# Variants of a minibinder against a cyclic nucleotide-binding protein

The target was a cyclic nucleotide-binding protein from Hyphomicrobiales.

Target sequence: MLLKSEMDLLKSVPIFSGIEPSRLKLIAYTAEAVAYRPGQAICQRGQMGDAAFVLMEGEADVSIATSAGDYVVATLKRGDVVGEISILCDTPRTATVTARGSVTALRVRKDSFLQLLKQFPEISAQVMRGLAERLSRTNDELARARSAGPGAPGLQN

Starting minibinder: SDDEEEIVELIVALIRLLSAEGDSEELIRSVKRILKRIFKRLEKRAREVGASRRLRERIRRFLRALDEATDLREIKRALANYLY

Here is the predicted structure of the unmutated complex.
């Protein structure tokens, strides 16, 4: 019942699209679909992560703390993995992830997430590609910086 | 293209860094070499286009953390800090 609905949702997300249905069913059994209301935190900065999340529906904002307040630095959407950095790097959450509207995420506990990466090279490759793309987003910032002129103004105001 | 080659290099470095089951000086040097090469290219590009001080400092902080790292844990921390 709910497992069939979760299977359909998993198939629609690229990270899982190459996985055989029988193995996808095992993933659905080891993970939990969680609904978040607008404004609800999926990950809280400074806390140790015990799970990673795959956004299945909706969007979420990534924010960091500064002396001037919290700043949204990215928006996550369906297919994005969140919270994986703290698990993979063994660090506290580095940012807060907040549901922008209604969000459905697949919650995967730390041990299960690490096992998925070991058992499914396709998932591991997609997670690493996502991280690589986030690292390479510097090109987008470089394009915007060309319009900013010499040196950027301070943001502490 | 250069962007596609950069993504592949990053994927390889991330796999080696995050899938390693042990530490060795050779693994540490290999991962640092790949990441330093990529981010030095980004630093050069940032100077050429007159990128913001915030972006240039972010890249420099990462490169400095890589230079100072002596184990995989320190490299992972530098990576986590750069991503946000």
């Amino acid at each position: 019942m709910l497992l069939k609905s979760e299977m359909d949702l998993l198939k629609s997300v690229p990270i899982f699209s190459g996985i055989e249905p029988s193995r996808l069913k095992l993933i659905a059994y080891t993970a939990e679909a969680v609904a978040y209301r607008p404004g609800q935190a999926i990950c809280q900065r400074g806390q140790m992560g015990d799970a990673a999340f795959v956004l299945m529906e909706g969007e979420a904002d990534v924010s960091i703390a500064t002396s001037a307040g919290d700043y949204v630095v990215a928006t996550l959407k369906r297919g994005d993995v969140v919270g994986e950095i703290s698990i993979l790097c063994d660090t506290p959450r580095t940012a807060t992830v907040t549901a922008r509207g209604s969000v459905t995420a697949l919650r995967v506990r730390k041990d299960s997430f690490l096992q998925l990466l070991k058992q499914f090279p396709e998932i591991s490759a997609q997670v690493m590609r996502g991280l690589a793309e986030r690292l390479s987003r510097t090109n987008d910032e470089l394009a915007r910086a060309r319009s900013a002129g010499p040196g950027a103004p301070g943001l502490q105001n | 293209s250069d962007d596609e080659e950069e993504i592949v290099e990053l994927i390889v470095a991330l796999i080696r860094l995050l899938s390693a089951e042990g530490d060795s000086e050779e693994l540490i040097r290999s991962v640092k070499r790949i990441l330093k090469r990529i981010f030095k290219r980004l630093e050069k590009r940032a100077r050429e286009v007159g990128a913001s001080r915030r972006l240039r400092e972010r890249i420099r902080r990462f490169l400095r953390a890589l230079d100072e790292a002596t184990d995989l844990r320190e490299i992972k921390r530098a990576l986590a800090n750069y991503l946000y």

Every structure and every effect on binding described here was computed, not measured.

## 1. I15M/I38V

The variant carrying I15M/I38V ranked higher than the starting design. In binder helix 1, M15 lay against target M128, as I15 had, while position 38 in helix 2 made no steady contact before or after. Elsewhere, binder E4 gained a salt bridge with target R129 and binder I7 reached target A132, although binder Y84 lost its packing against target T94. Flexible, unbranched methionine may have let helix 1 settle more comfortably, but neither edit was tried alone. Both were carried forward.

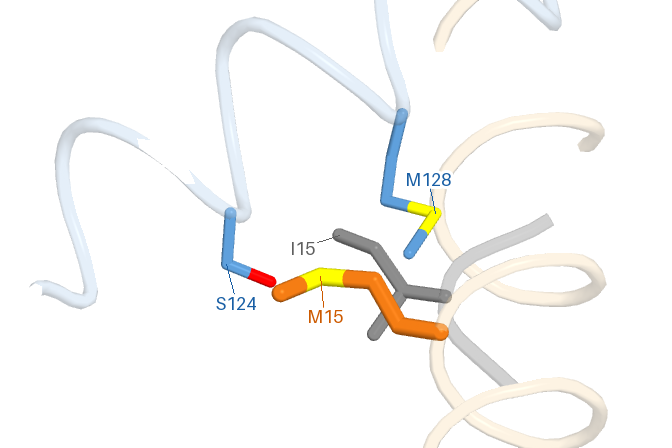
I15M beside target S124 and M128, with the old side chain in gray, the new one in orange and target residues in blue. Throughout, dashed lines are the polar contacts of just the one model drawn; the text follows the consensus of the predictions, so the two can differ.

## 2. E4I/Y82N

With E4I/Y82N, the design ranked far lower than the best design so far and could not be placed reliably on the target. Isoleucine lacks the charge that binder E4 had used to pair with target R129. In helix 4, small, polar asparagine replaced a ring that had rested on target L135. Either loss could have been responsible, and both edits were dropped.

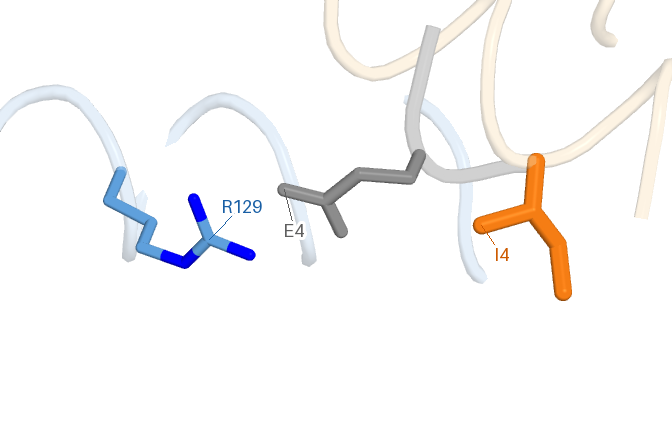
E4I near target R129, with the variant overlaid on the earlier design's pose.

## 3. L14A

The modelled interface deteriorated sharply with L14A. This helix 1 leucine had nestled among target M128, L131, A132 and L135, a nonpolar stretch of helix, and the alanine variant had no dependable binding mode. A methyl group probably could not fill the space that leucine had occupied, so L14 stayed.

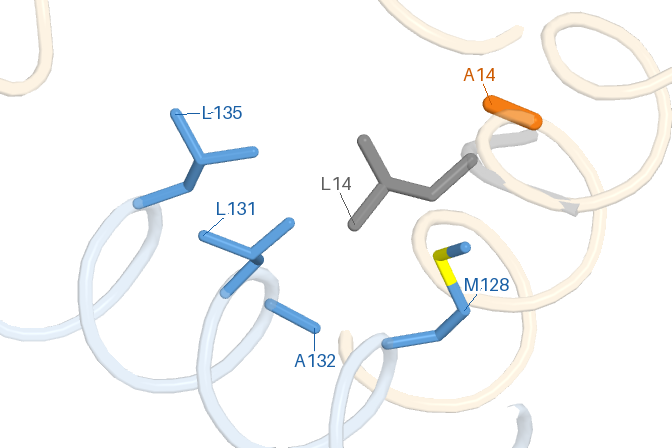
L14A superimposed on the earlier design's pose, with target M128, L131, A132 and L135.

## 4. A80Y

A80Y, in binder helix 4, ranked far below the best design so far. The alanine had sat against target C89 and T91, and with tyrosine the binder's placement became uncertain. A small residue at an interface often marks a spot where the two proteins approach closely, and the ring probably had too little room. The edit was discarded.

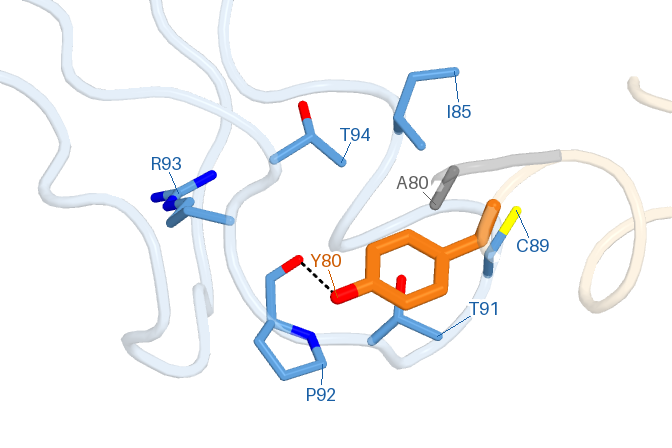
A80Y with target I85, C89, T91, P92, R93 and T94.

## 5. A80F

Making the edit A80F sent the design much lower in the ranking, and no convincing complex emerged. Phenylalanine is tyrosine without the hydroxyl, so this comparison suggested that the trouble beside target C89 and T91 was the bulk of the ring rather than its polar tip. Binder A80 was retained.

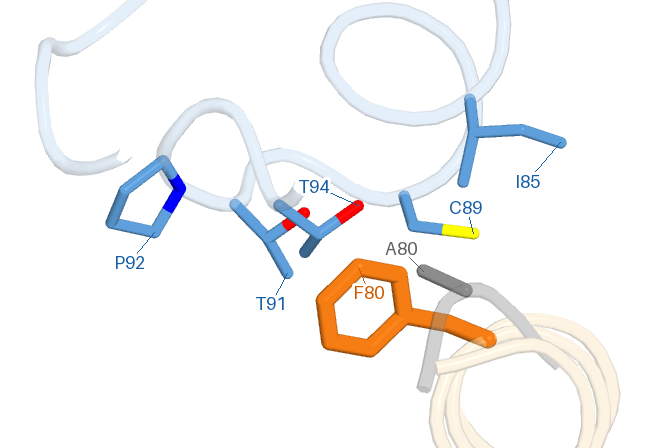
A80F with target I85, C89, T91, P92 and T94.

## 6. L18Q

A large deterioration of the modelled interface followed L18Q. From helix 1, the leucine had touched target L88 and M128, whereas the glutamine variant found no well-defined position. Glutamine is of broadly similar size, but its amide is costly to bury without hydrogen-bond partners. This patch therefore seemed to need nonpolar character, and leucine was kept.

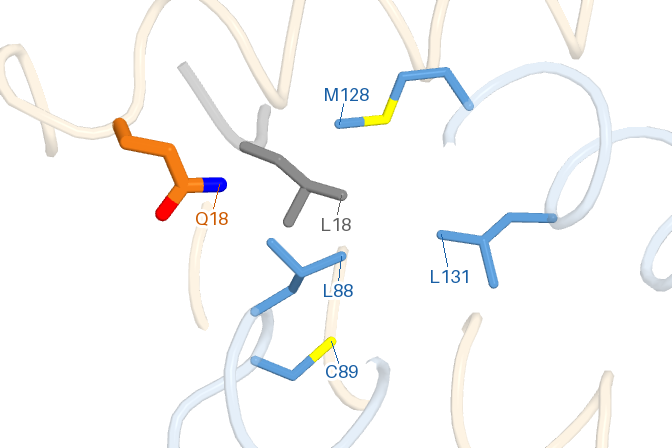
L18Q laid over the earlier design's pose, among target L88, C89, M128 and L131.

## 7. E4R/M15L

The helix 1 pair E4R/M15L ranked far lower and was set aside. Binder R4 made no steady contact, so the salt bridge to target R129 was gone, while binder L15 still met target M128 as methionine had. Putting a positive charge near a target arginine was the more obvious suspect. However, the branched shape of leucine could also have mattered, and this variant did not separate the two effects.

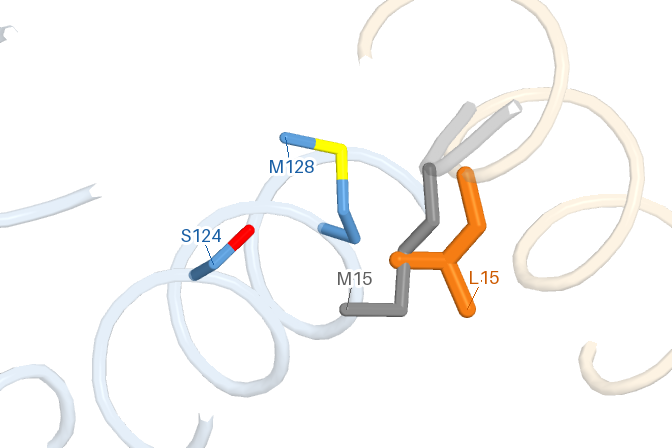
M15L next to target S124 and M128.

## 8. I7F/K76L

Under I7F/K76L, the modelled interface deteriorated greatly, leaving the arrangement of the complex in doubt. Binder I7 in helix 1 had lain along target R129, A132 and E133, and binder K76 in helix 4 had touched target C89. A rigid ring may have crowded the first site, or leucine may have lacked lysine's reach at the second. Neither edit was kept.

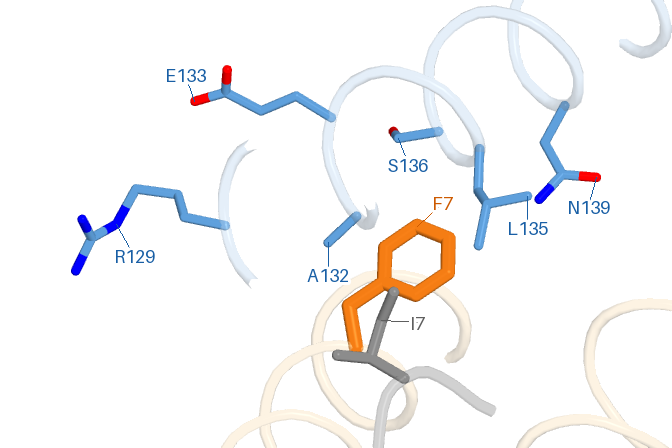
I7F with target R129, A132, E133, L135, S136 and N139.

## 9. R58Q

R58Q left the ranking essentially unchanged. Neither arginine nor glutamine at this position in binder helix 3 held a lasting contact with the target, which probably explained why removing the charge mattered so little. The best design so far kept R58.

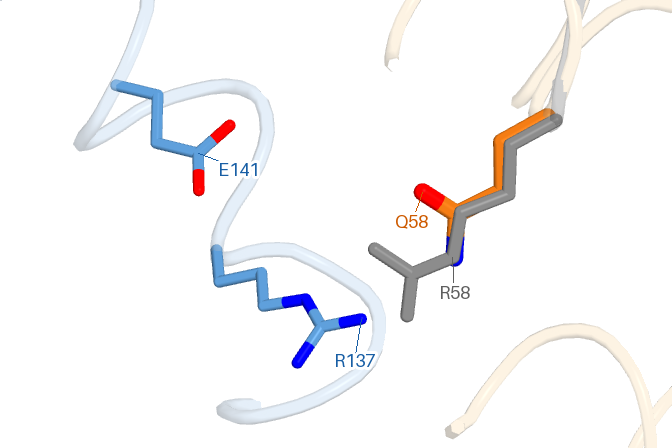
R58Q shown with target R137 and E141.

## 10. A80T/Y84L

The variant A80T/Y84L ranked much lower, with no trustworthy placement on the target. Threonine added a branch at binder position 80, where alanine had fitted against target C89 and T91. At the binder's C-terminus, Y84 had leaned on target V73 and formed a backbone hydrogen bond with target T94. Crowding at position 80 would agree with the aromatic variants tried there, but loss of the terminal ring could have contributed as well. Both edits were dropped.

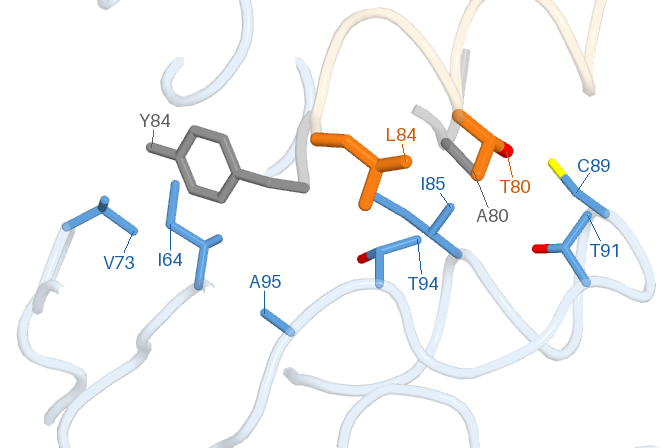
Y84L and A80T amid target I64, V73, I85, C89, T91, T94 and A95.

## 11. E21K

E21K, in a binder loop, ranked lower than the best design so far. The glutamate had only grazed target K118, and the lysine made no persistent contact. Charges act over a distance, so the reversal may have turned a weak attraction into repulsion, though so faint a contact offered limited evidence. E21 stayed.

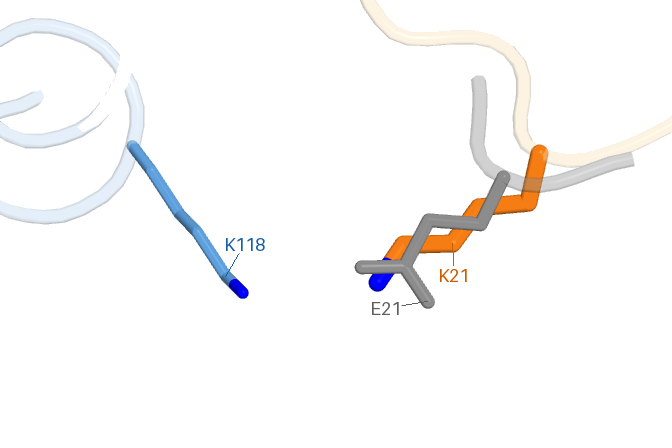
E21K near target K118.

## 12. L14G

With L14G, the modelled interface deteriorated severely, and the binder's position could not be established. Glycine removed the whole side chain that had fitted among target M128, L131, A132 and L135, and it also tends to destabilize helices. Since helix-friendly alanine had fared badly too, lost nonpolar packing was the simplest explanation for both variants. Leucine was again retained.

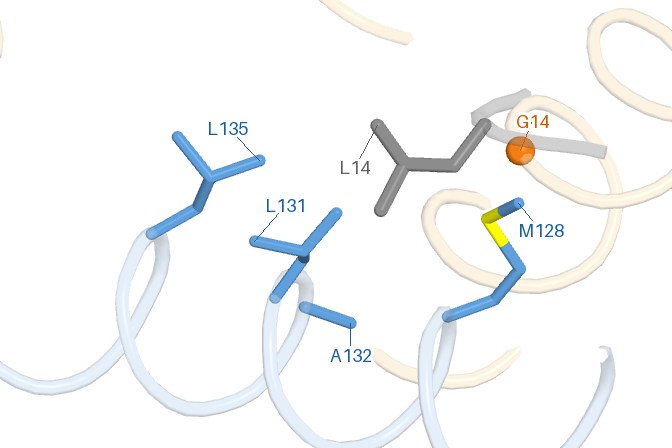
L14G overlaid on the earlier design's pose, with target M128, L131, A132 and L135.

## 13. S19L

The modelled interface improved with S19L. Serine at this helix 1 position had made no steady contact, whereas leucine reached target L117 and M128. Binder Y84 also regained its packing against target T94. The larger nonpolar side chain probably extended the hydrophobic patch formed by binder M15 and L18. This variant became the best design so far.

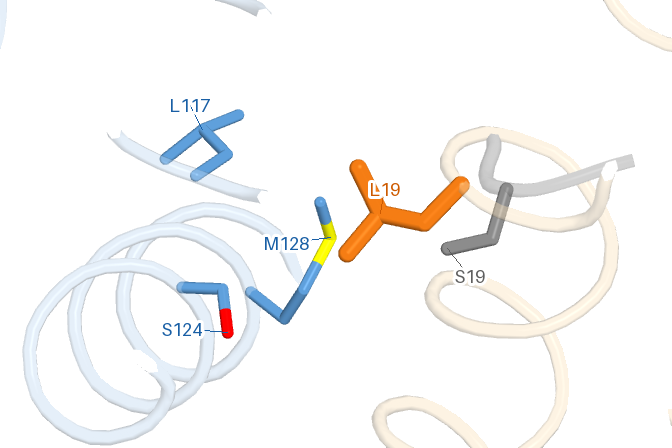
S19L with target L117, S124 and M128.

## 14. V8R

V8R ranked higher than the design that had just gained L19, and it was carried forward. Neither valine nor arginine at this helix 1 position engaged the target steadily, although binder L42 picked up a contact with target T138. The contacts did not clearly explain the result. One possibility is that arginine, which suits both helices and water better than valine does, steadied the binder itself.

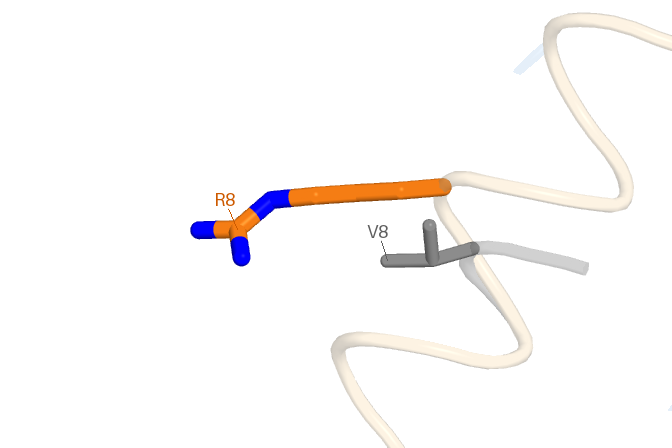
V8R on the binder, with no target residue near enough to be drawn.

## 15. L10Y/I11M

Together, L10Y/I11M ranked lower than the best design so far. In binder helix 1, Y10 kept leucine's contacts with target A132 and L135 and added S136, while binder M11 met target M128 and R129 as isoleucine had. Elsewhere, binder V49 reached target R146, but binder M15 lost target S124 and binder F39 lost target L135. The new side chains may have disturbed the fit of their neighbors, so added contacts alone were a poor guide. Neither edit was adopted.

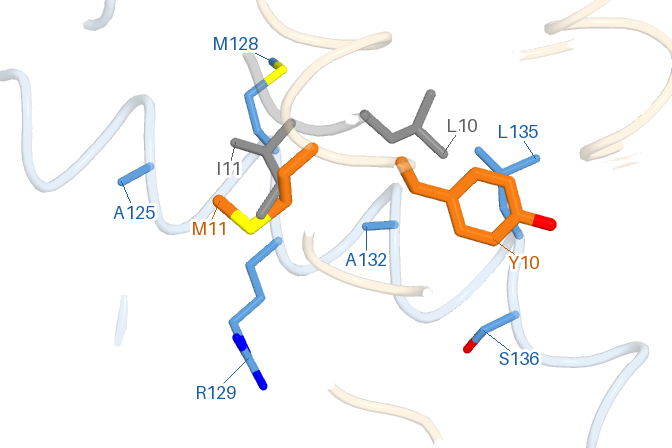
I11M and L10Y along target A125, M128, R129, A132, L135 and S136.

## 16. L35S/L79F

The modelled interface deteriorated with L35S/L79F. Binder L35 in helix 2 had just brushed target L135, and binder L79 in helix 4 had rested against it, but neither replacement held a steady contact. The binder shifted, bringing its I7 onto target L135 and its I11 onto target L131 and A132. Meanwhile, binder E4 lost its salt bridge with target R129, and binder L10 left target A132 and L135. Reshaping the surface around target L135 probably caused the shift, though either edit could have done so. Both leucines stayed.

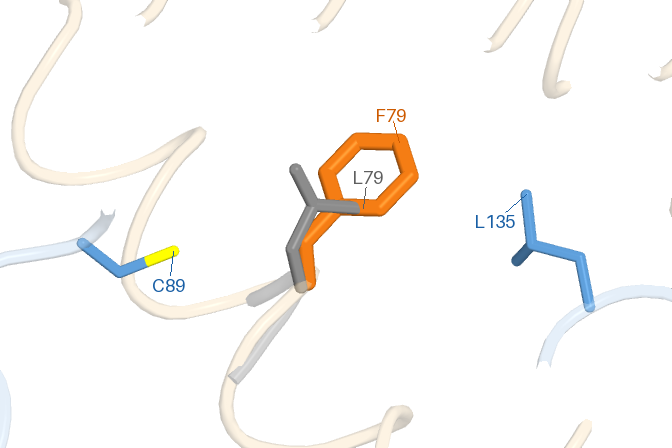
L79F with target C89 and L135.

## 17. L19Y

L19Y ranked below the best design so far. Binder Y19 still touched target M128 and formed a hydrogen bond with target S124, but it lacked leucine's contact with target L117. Nearby, binder M15 came away from target S124 and A125. The hydrogen bond apparently did not make up for the lost packing, and L19 was kept.

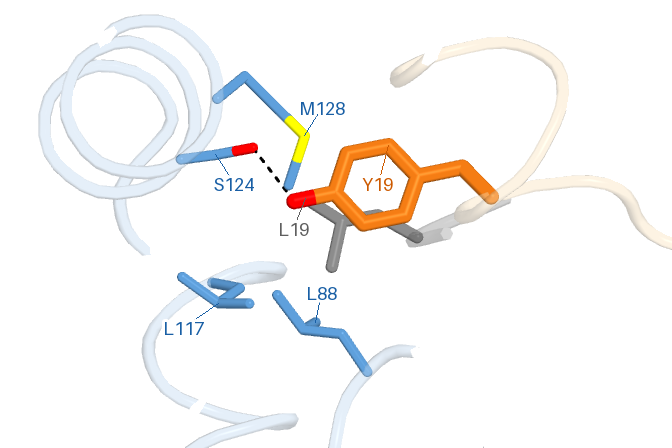
L19Y among target L88, L117, S124 and M128.

## The overall best design

The best design came from variant 14 and carried V8R/I15M/S19L/I38V. It ranked far higher than the starting design, and its interface was predicted with confidence.

Final sequence: SDDEEEIRELIVALMRLLLAEGDSEELIRSVKRILKRVFKRLEKRAREVGASRRLRERIRRFLRALDEATDLREIKRALANYLY

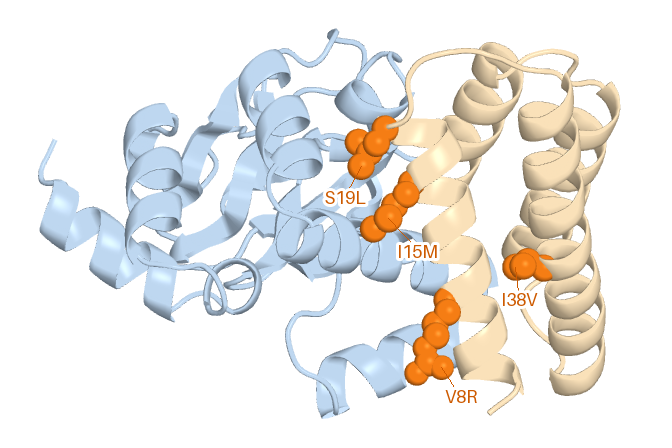
The whole final complex, with the target in pale blue, the binder in pale orange and the side chains that differ from the start as orange spheres.

## What this target wants from a binder

The predictions favored a nonpolar face on binder helix 1, formed by I7, L10, I11, L14, M15, L18 and L19, laid against the target helix bearing M128, A132 and L135. Single edits gave the clearest guidance. Position 14 called for leucine's bulk over alanine or glycine, and position 18 for leucine over polar glutamine. At position 19, leucine reached target L117 and outranked both serine and tyrosine. Methionine at 15 and a glutamate at 4 facing target R129 were also favored, though only on the evidence of paired edits. Arginine at 8 helped without a steady contact of its own.

Binder helix 4 supplied much of the remaining interface, with L79, Y82 and L83 around target L135, K76 and A80 against target C89, and the terminal Y84 just beyond the helix beside target T94. The predictions favored a small side chain at binder position 80. They argued against aromatic rings there, against lysine at binder position 21 near target K118, and against giving up well-fitted nonpolar packing for extra bulk or a new hydrogen bond.